Nanobody mutations against a Salinarchaeum halobacterial output domain

This site asks a binder to cover greasy side chains while living beside acidic ones. The target, a halobacterial output domain-containing protein from Salinarchaeum, presents aliphatic and aromatic residues across helix, strand and loop, interspersed with aspartates and glutamates that are costly to bury without a partner. All structures and outcomes here come from a computational model, and none has been tested experimentally.

Target sequence (possibly one domain of the protein): MGDNGATPASVRVVRSLADAQGMDPSELTFRLGDVIDTDALDAMAAHDGNGWELSFEVEDHEVRVVPGEPIVVDGTEYH

Starting nanobody, 113 residues: QVQLQESGGGLVQPGGSLRLSCAASGTTSSSYAMGWYRQAPGKERELVASILGRSVRVYAESVEGRFTISRDNVKNTLYLQMNSLKPEDTAMYYCRDIRRDSWGQGTQVTVSS

The predicted pose of the binder on its target:
């Protein structure tokens, strides 16, 4: 019930970026919403099945989102 | 709150091209998160392509390299350029404002040999 199925994709992306940098999420100085519509990302990840993936760059990090899979930052999976 | 009108569907031969348009109207259109979905007879509606940010585009694996999504923010119009069309692309195509979960009525694309 506290698993990844309940956590929005946007929140998981922010957490993964923080983990990749050895930081707490509150210490990040960027806003994900300046790069991507976070509400839309969450809606797609929750409702639009599989067969798509998303890759984008934020603050020199490459992020990959695949529905139902761990977030990948710079090639490393984060949980 | 937002109203969406698709156009540009039709009958085309395999290998052909079509461009779909989706005119958006309503109270506000500041969101960039829009997409194209399709539903073939007997199948569930599926994502084709979406725009999630100024530089962020998503494509279904089945259409990558053949379809291009774009948006004219002045005209509030979303486009889907469909090249190298195949019979399996035959479907009703729907425009969606993803954040608002608003859908258009759809436009039929039929690819027939």

Numbering is sequential along each chain, with no antibody scheme, and mutations always refer to the binder. At the start, binder L52, V56 and V58 in CDR2 cover target I36, M44, W52, L54 and F56. In CDR3, I98 rests on target A40 and M44, R96 forms a salt bridge with target D48, and R99 bridges to target D37 and D39. Each mutant is built on and compared with the current lead, initially this design.

R57F+V58A, in CDR2, is predicted to strengthen binding greatly and becomes the current lead. R57 only grazes target L54, whereas F57 makes a backbone hydrogen bond with target S55. A58 gives up valine's contact with target M44 but keeps W52 and L54. Binder Y59 gains a backbone bond with target E53, although binder E64 now approaches that like charge. CDR2 seems to pair better with the target strand, but the credit cannot be divided between the mutations.

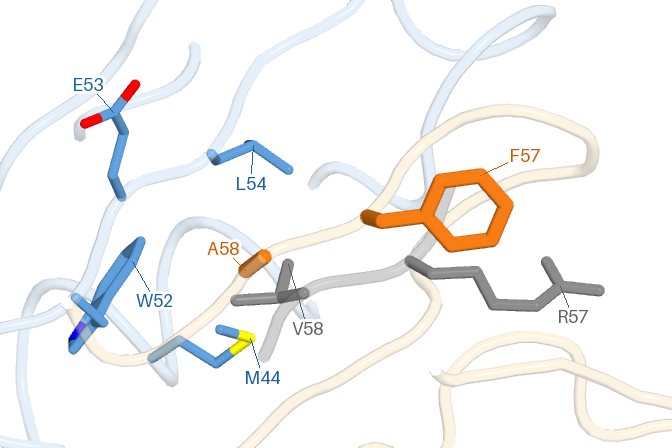
R57F+V58A near target M44, W52, E53 and L54, with old side chains in gray, new ones in orange and target residues in blue. These views use one predicted model apiece and draw its polar contacts as dashes; the discussion ignores those that don't recur across predictions.

L52K is strongly disfavored by the calculation. The leucine sits among target I36, L41, M44 and L54 and makes a backbone hydrogen bond with D37. With lysine the model cannot place the nanobody reliably, plausibly because a charge suits this greasy pocket poorly.

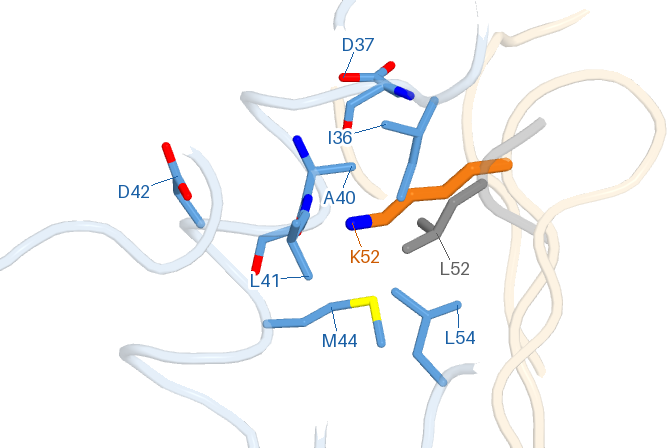
L52K laid onto the earlier pose, with target I36, D37, L41, M44 and L54.

F57K is predicted to weaken binding. The backbone bond with target S55 disappears, lysine merely brushes target E53, L54 and S55, and binder E61 nears the like-charged E53. Neither arginine nor lysine forms the S55 bond, so phenylalanine may help by holding the backbone in position.

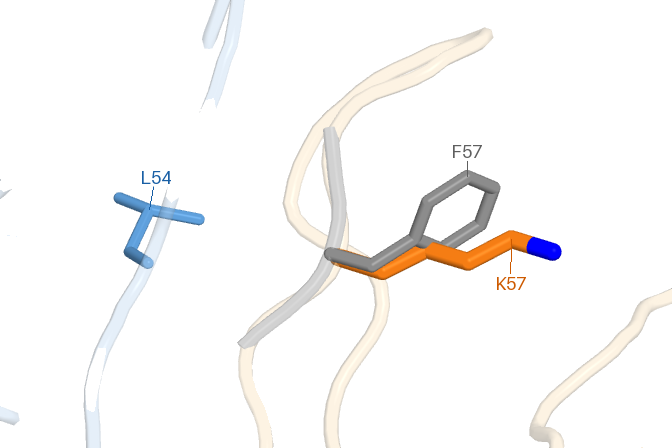
F57K beside target L54.

The calculation disfavors V56K+I98Y. K56 retains valine's contacts with target I36 and F56 but loses L54, while Y98 covers target A40 and M44 as isoleucine does. A long, charged residue on a hydrophobic surface could be the cost, though either mutation may be responsible.

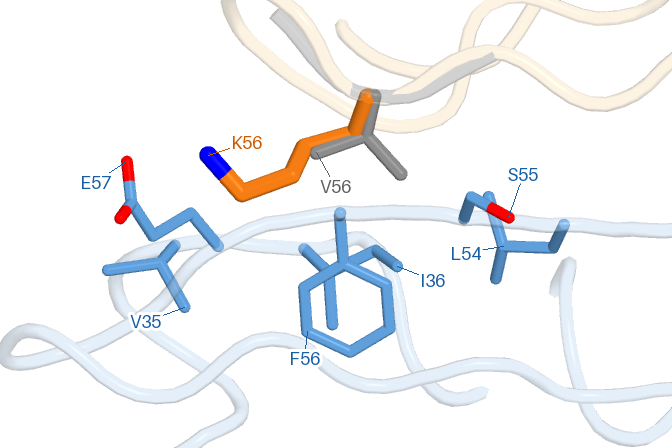
V56K with target I36, L54, S55 and F56.

A58L is predicted to weaken binding sharply. Leucine touches target W52 and L54 just as alanine does, but its neighbors suffer: binder S50 loses target M44, binder L52 loses target L41, and the backbone bond from binder Y59 to target E53 breaks. The extra bulk appears to prop CDR2 away from the target.

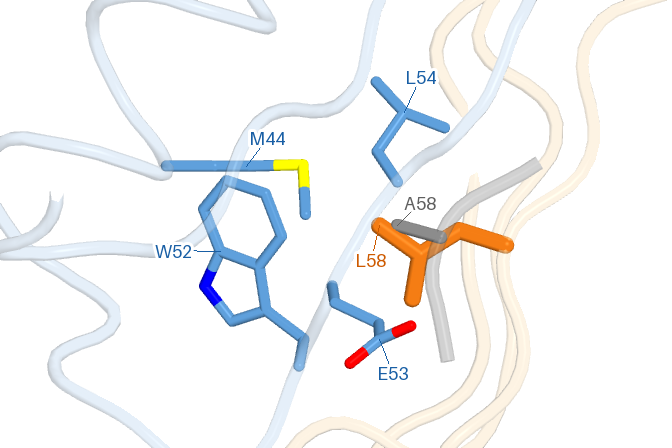
A58L with target M44, W52, E53 and L54.

For L52E+A58L, the calculation is heavily unfavorable. No dependable complex emerges to compare with the hydrophobic contacts of L52 and A58. A58L is already costly alone, and a carboxylate in the greasy pocket near target D37 probably adds to the problem.

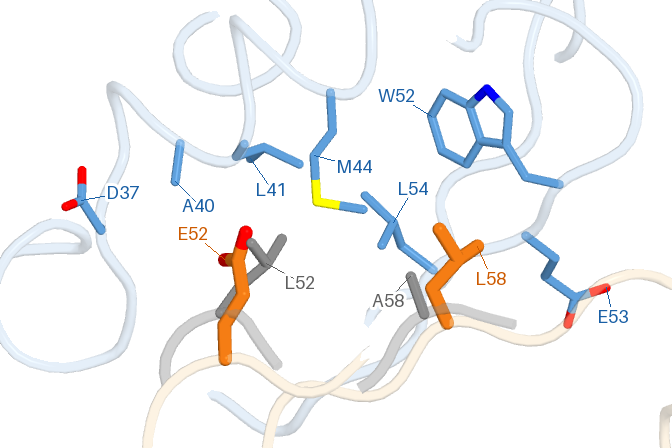
L52E+A58L with target D37, L41, M44, W52 and L54.

S31T leaves predicted binding essentially unchanged, and the current lead keeps serine. Neither residue at this CDR1 position has a lasting contact with the target, so the added methyl group has little to act on.

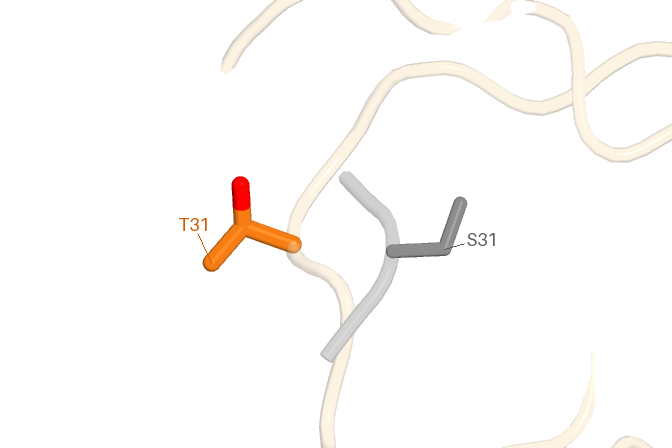
S31T, with no target residue close enough to draw.

With S50N+R99Y, predicted binding weakens considerably. N50 in CDR2 touches target M44 as serine does, but Y99 replaces the current lead's salt bridge to target D37 with a glancing contact at D39. Binder I98 also loses target M44, and binder E61 approaches target E53. Losing the charge pair is a likely cause, although the two mutations are not separated.

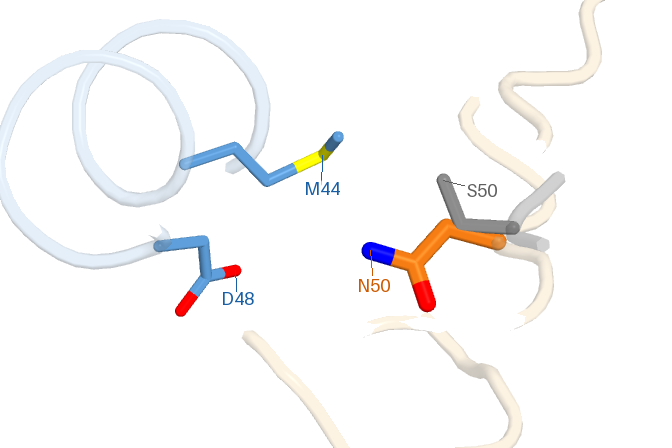
S50N with target M44 and D48.

L52I+A58V is markedly disfavored by the calculation. I52 preserves the backbone bond with target D37, but trades leucine's contacts with target I36, L41, M44 and L54 for A40 alone. V58 adds target M44 to W52 and L54, and binder E61 nears target E53. Isoleucine branches closer to the backbone and seems to miss the pocket, though the larger residue at 58 may share the blame.

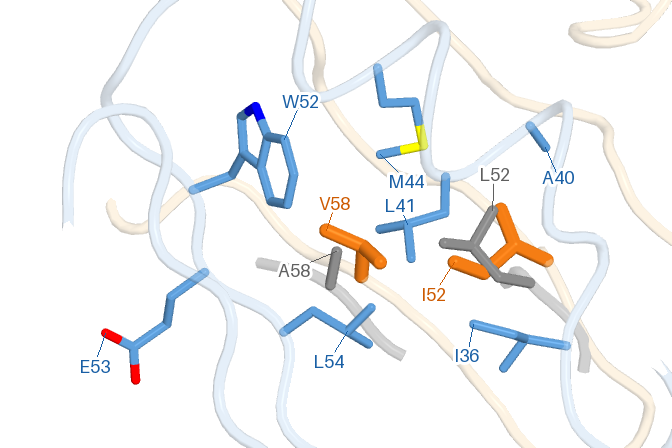
L52I+A58V with target I36, A40, L41, M44, W52 and L54.

L52Y is predicted to weaken binding severely. The model finds no trustworthy arrangement once tyrosine replaces the leucine lodged among target I36, L41, M44 and L54. Together with the other substitutions here, this suggests the pocket selects for shape as well as hydrophobicity.

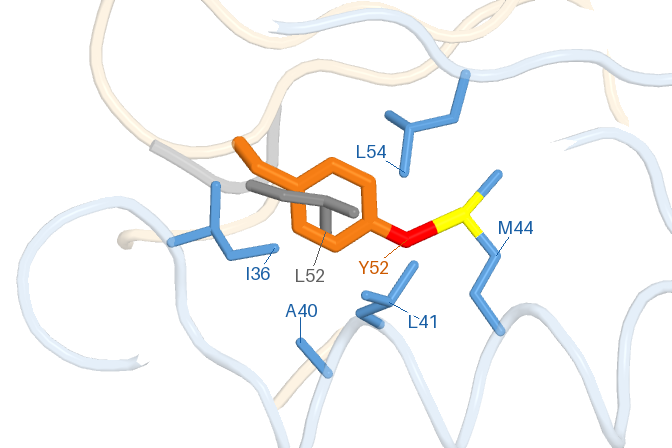
L52Y with target I36, A40, L41, M44 and L54.

The calculation strongly disfavors I98E. Isoleucine's contacts with target A40 and M44 vanish, and the glutamate lies near target D48. Hydrophobic cover on the helix is exchanged for what is probably repulsion between two acids.

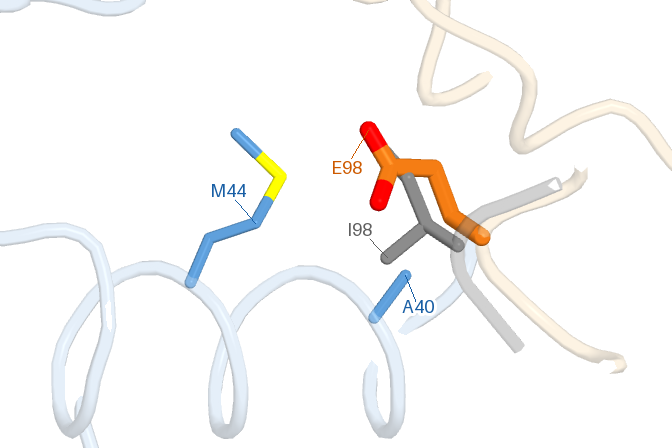
I98E with target A40 and M44.

V56L brings a large predicted weakening of binding. Valine lies against target I36, L54 and F56, but the leucine mutant has no well-defined placement. Since both residues are hydrophobic, lack of room is the likelier explanation.

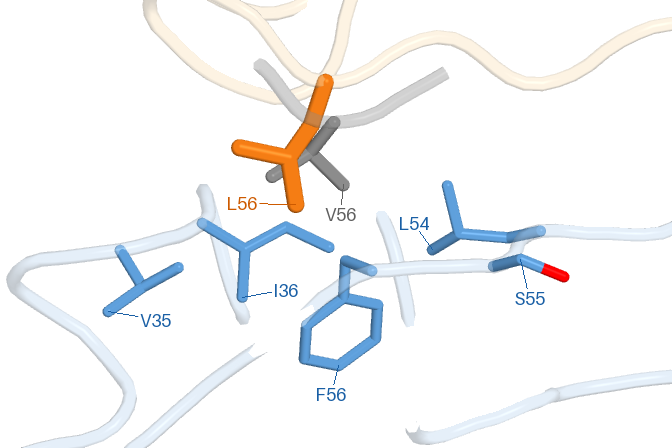
V56L with target V35, I36, L54 and F56.

G53S, in CDR2, is disfavored by a wide margin in the calculation. Glycine only skims target V35, whereas serine donates a hydrogen bond to its backbone, and binder E61 moves near target E53. These contacts do not clearly explain so large a loss. The loop may need a backbone conformation that glycine adopts most easily.

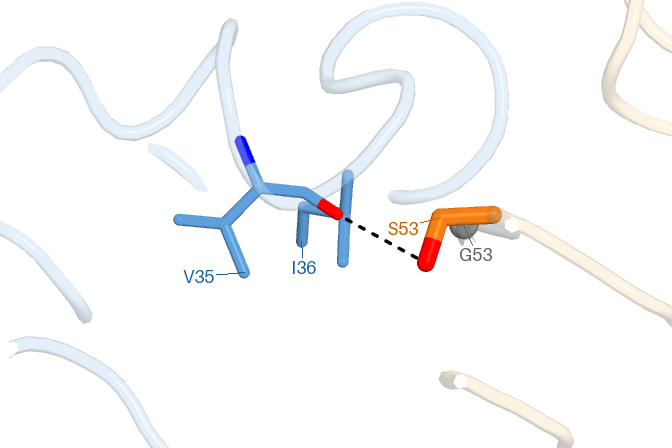
G53S with target V35 and I36.

A33L is expected to weaken binding substantially. This CDR1 alanine sits against target D37, and with leucine the model no longer settles on a credible complex. A larger side chain may crowd the aspartate, which also engages binder L52 and R99.

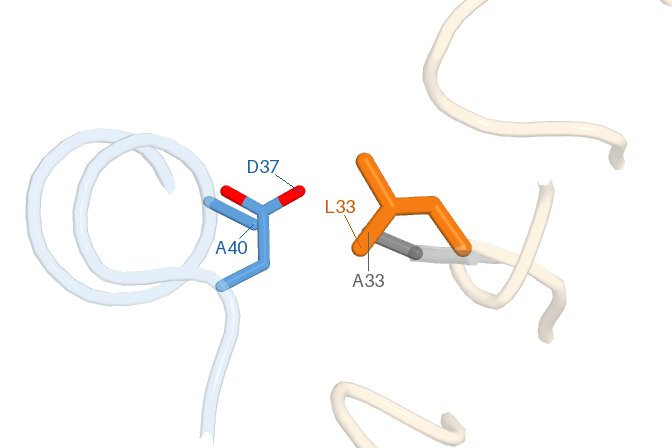
A33L with target D37 and A40.

A58F is heavily disfavored by the calculation. Alanine fits against target W52 and L54, while phenylalanine leaves the nanobody's position uncertain. A neighboring tryptophan might seem to invite another ring, but there is apparently no space for one.

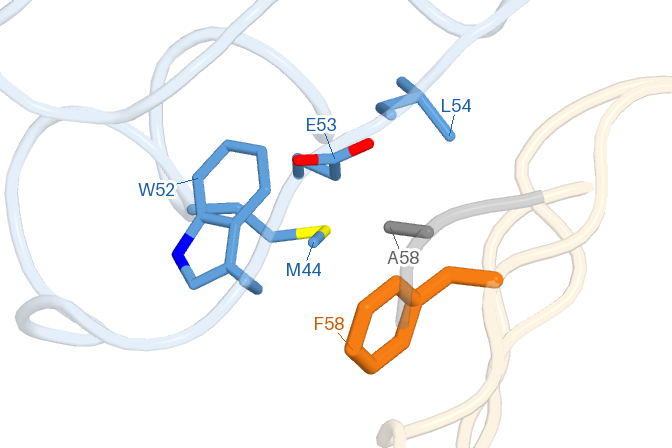
A58F with target M44, W52, E53 and L54.

Predicted binding weakens greatly with A33N. Asparagine keeps alanine's contact with target D37, adds a hydrogen bond to it and reaches target A40. However, binder L52 loses its backbone bond with D37. As with leucine at 33, extra size seems to disturb this junction, even when the new side chain finds a polar partner.

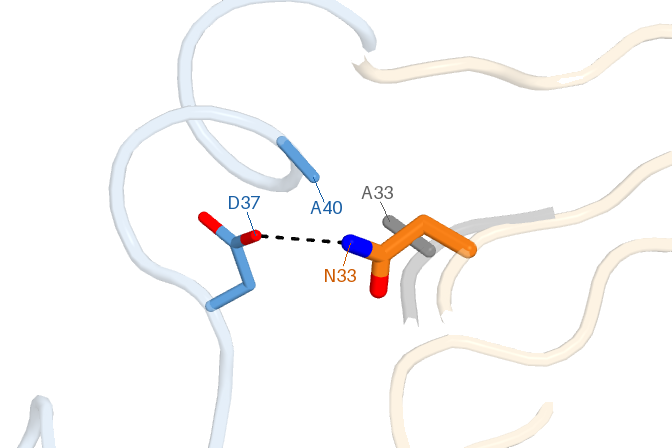
A33N with target D37 and A40.

The calculation comes down firmly against A58I. Isoleucine adds target M44 to alanine's contacts with W52 and L54, but two backbone bonds break, from binder Y59 to target E53 and from binder E61 to target G51. Binder E64 also moves away from target E53, which evidently does not compensate. Bulk at 58 again appears to cost backbone pairing.

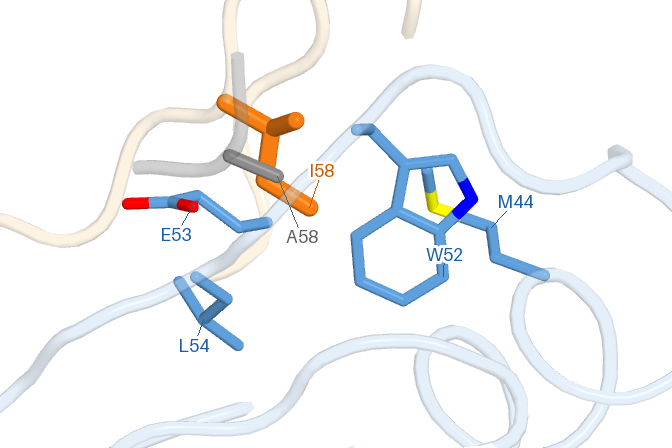
A58I with target M44, W52, E53 and L54.

V56A is favored by the calculation and becomes the current lead. Alanine keeps valine's contacts with target I36 and F56 and gives up L54. No new contact explains the gain, but a smaller side chain may let CDR2 sit more comfortably against the strand, consistent with the results for leucine and lysine here.

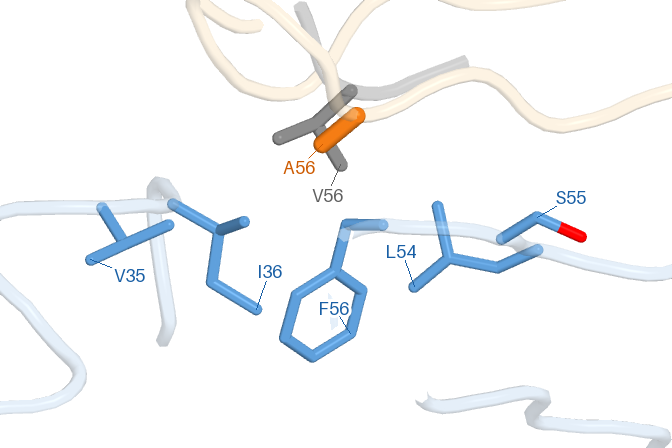
V56A with target V35, I36, L54 and F56.

A56L+R96K is predicted to weaken binding drastically. L56 adds target V35 to alanine's contacts with I36 and F56, yet binder F57 loses its backbone bond with target S55. K96 keeps the positive charge but only brushes target D48, losing arginine's salt bridge. Leucine at 56 is already disfavored on its own, so the lysine's share is unknown.

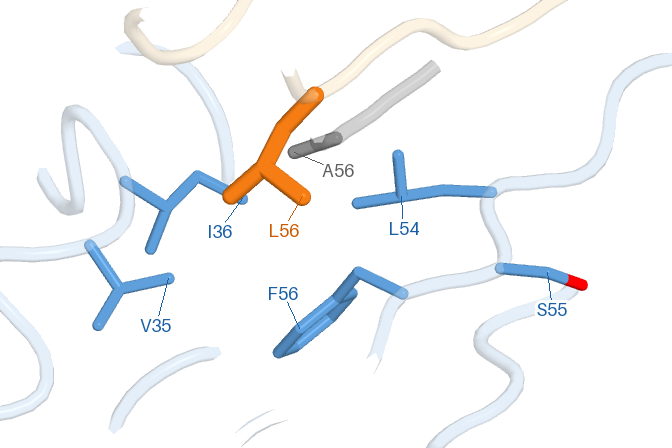
A56L with target V35, I36, L54, S55 and F56.

The best design overall carries V56A+R57F+A58 from these leads, or V56A+R57F+V58A written against the start. It has a confidently modelled interface and is predicted to bind much more strongly than the starting nanobody.

Final sequence: QVQLQESGGGLVQPGGSLRLSCAASGTTSSSYAMGWYRQAPGKERELVASILGRSAFAYAESVEGRFTISRDNVKNTLYLQMNSLKPEDTAMYYCRDIRRDSWGQGTQVTVSS

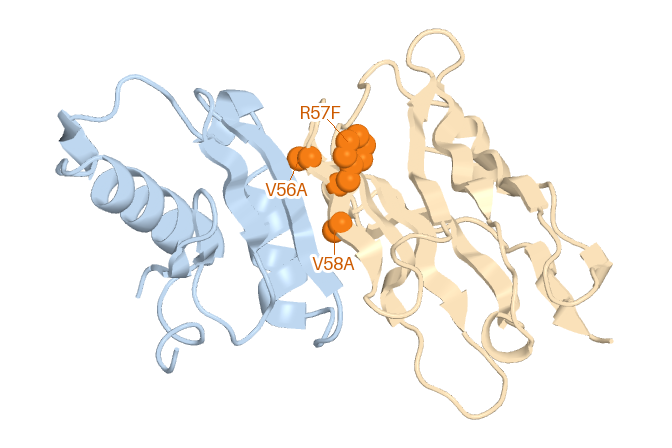
The final complex, with the target in pale blue, the binder in pale orange and side chains that differ from the start as orange spheres.

The predictions favor a binder whose CDR2 lies close along the target strand, with backbone hydrogen bonds from binder F57, Y59 and E61 to target S55, E53 and G51. Alanine suits 56 and 58, and phenylalanine is preferred to lysine between them. Binder 52 needs leucine, which reaches target A40, L41, M44 and L54 in the final model while its backbone bonds to D37. Glycine at 53 and alanine at 33 are best left alone.

In CDR3, the predictions favor a hydrophobic residue at 98 over target A40 and M44. The arginines at 96 and 99 pair with target D48 and with D37 and D39, and are worth keeping, although each is mutated only alongside another position. The changes to avoid are bulk at 33, 56 or 58, charge at 52, an acid at 98, and any new side-chain contact that costs a backbone hydrogen bond.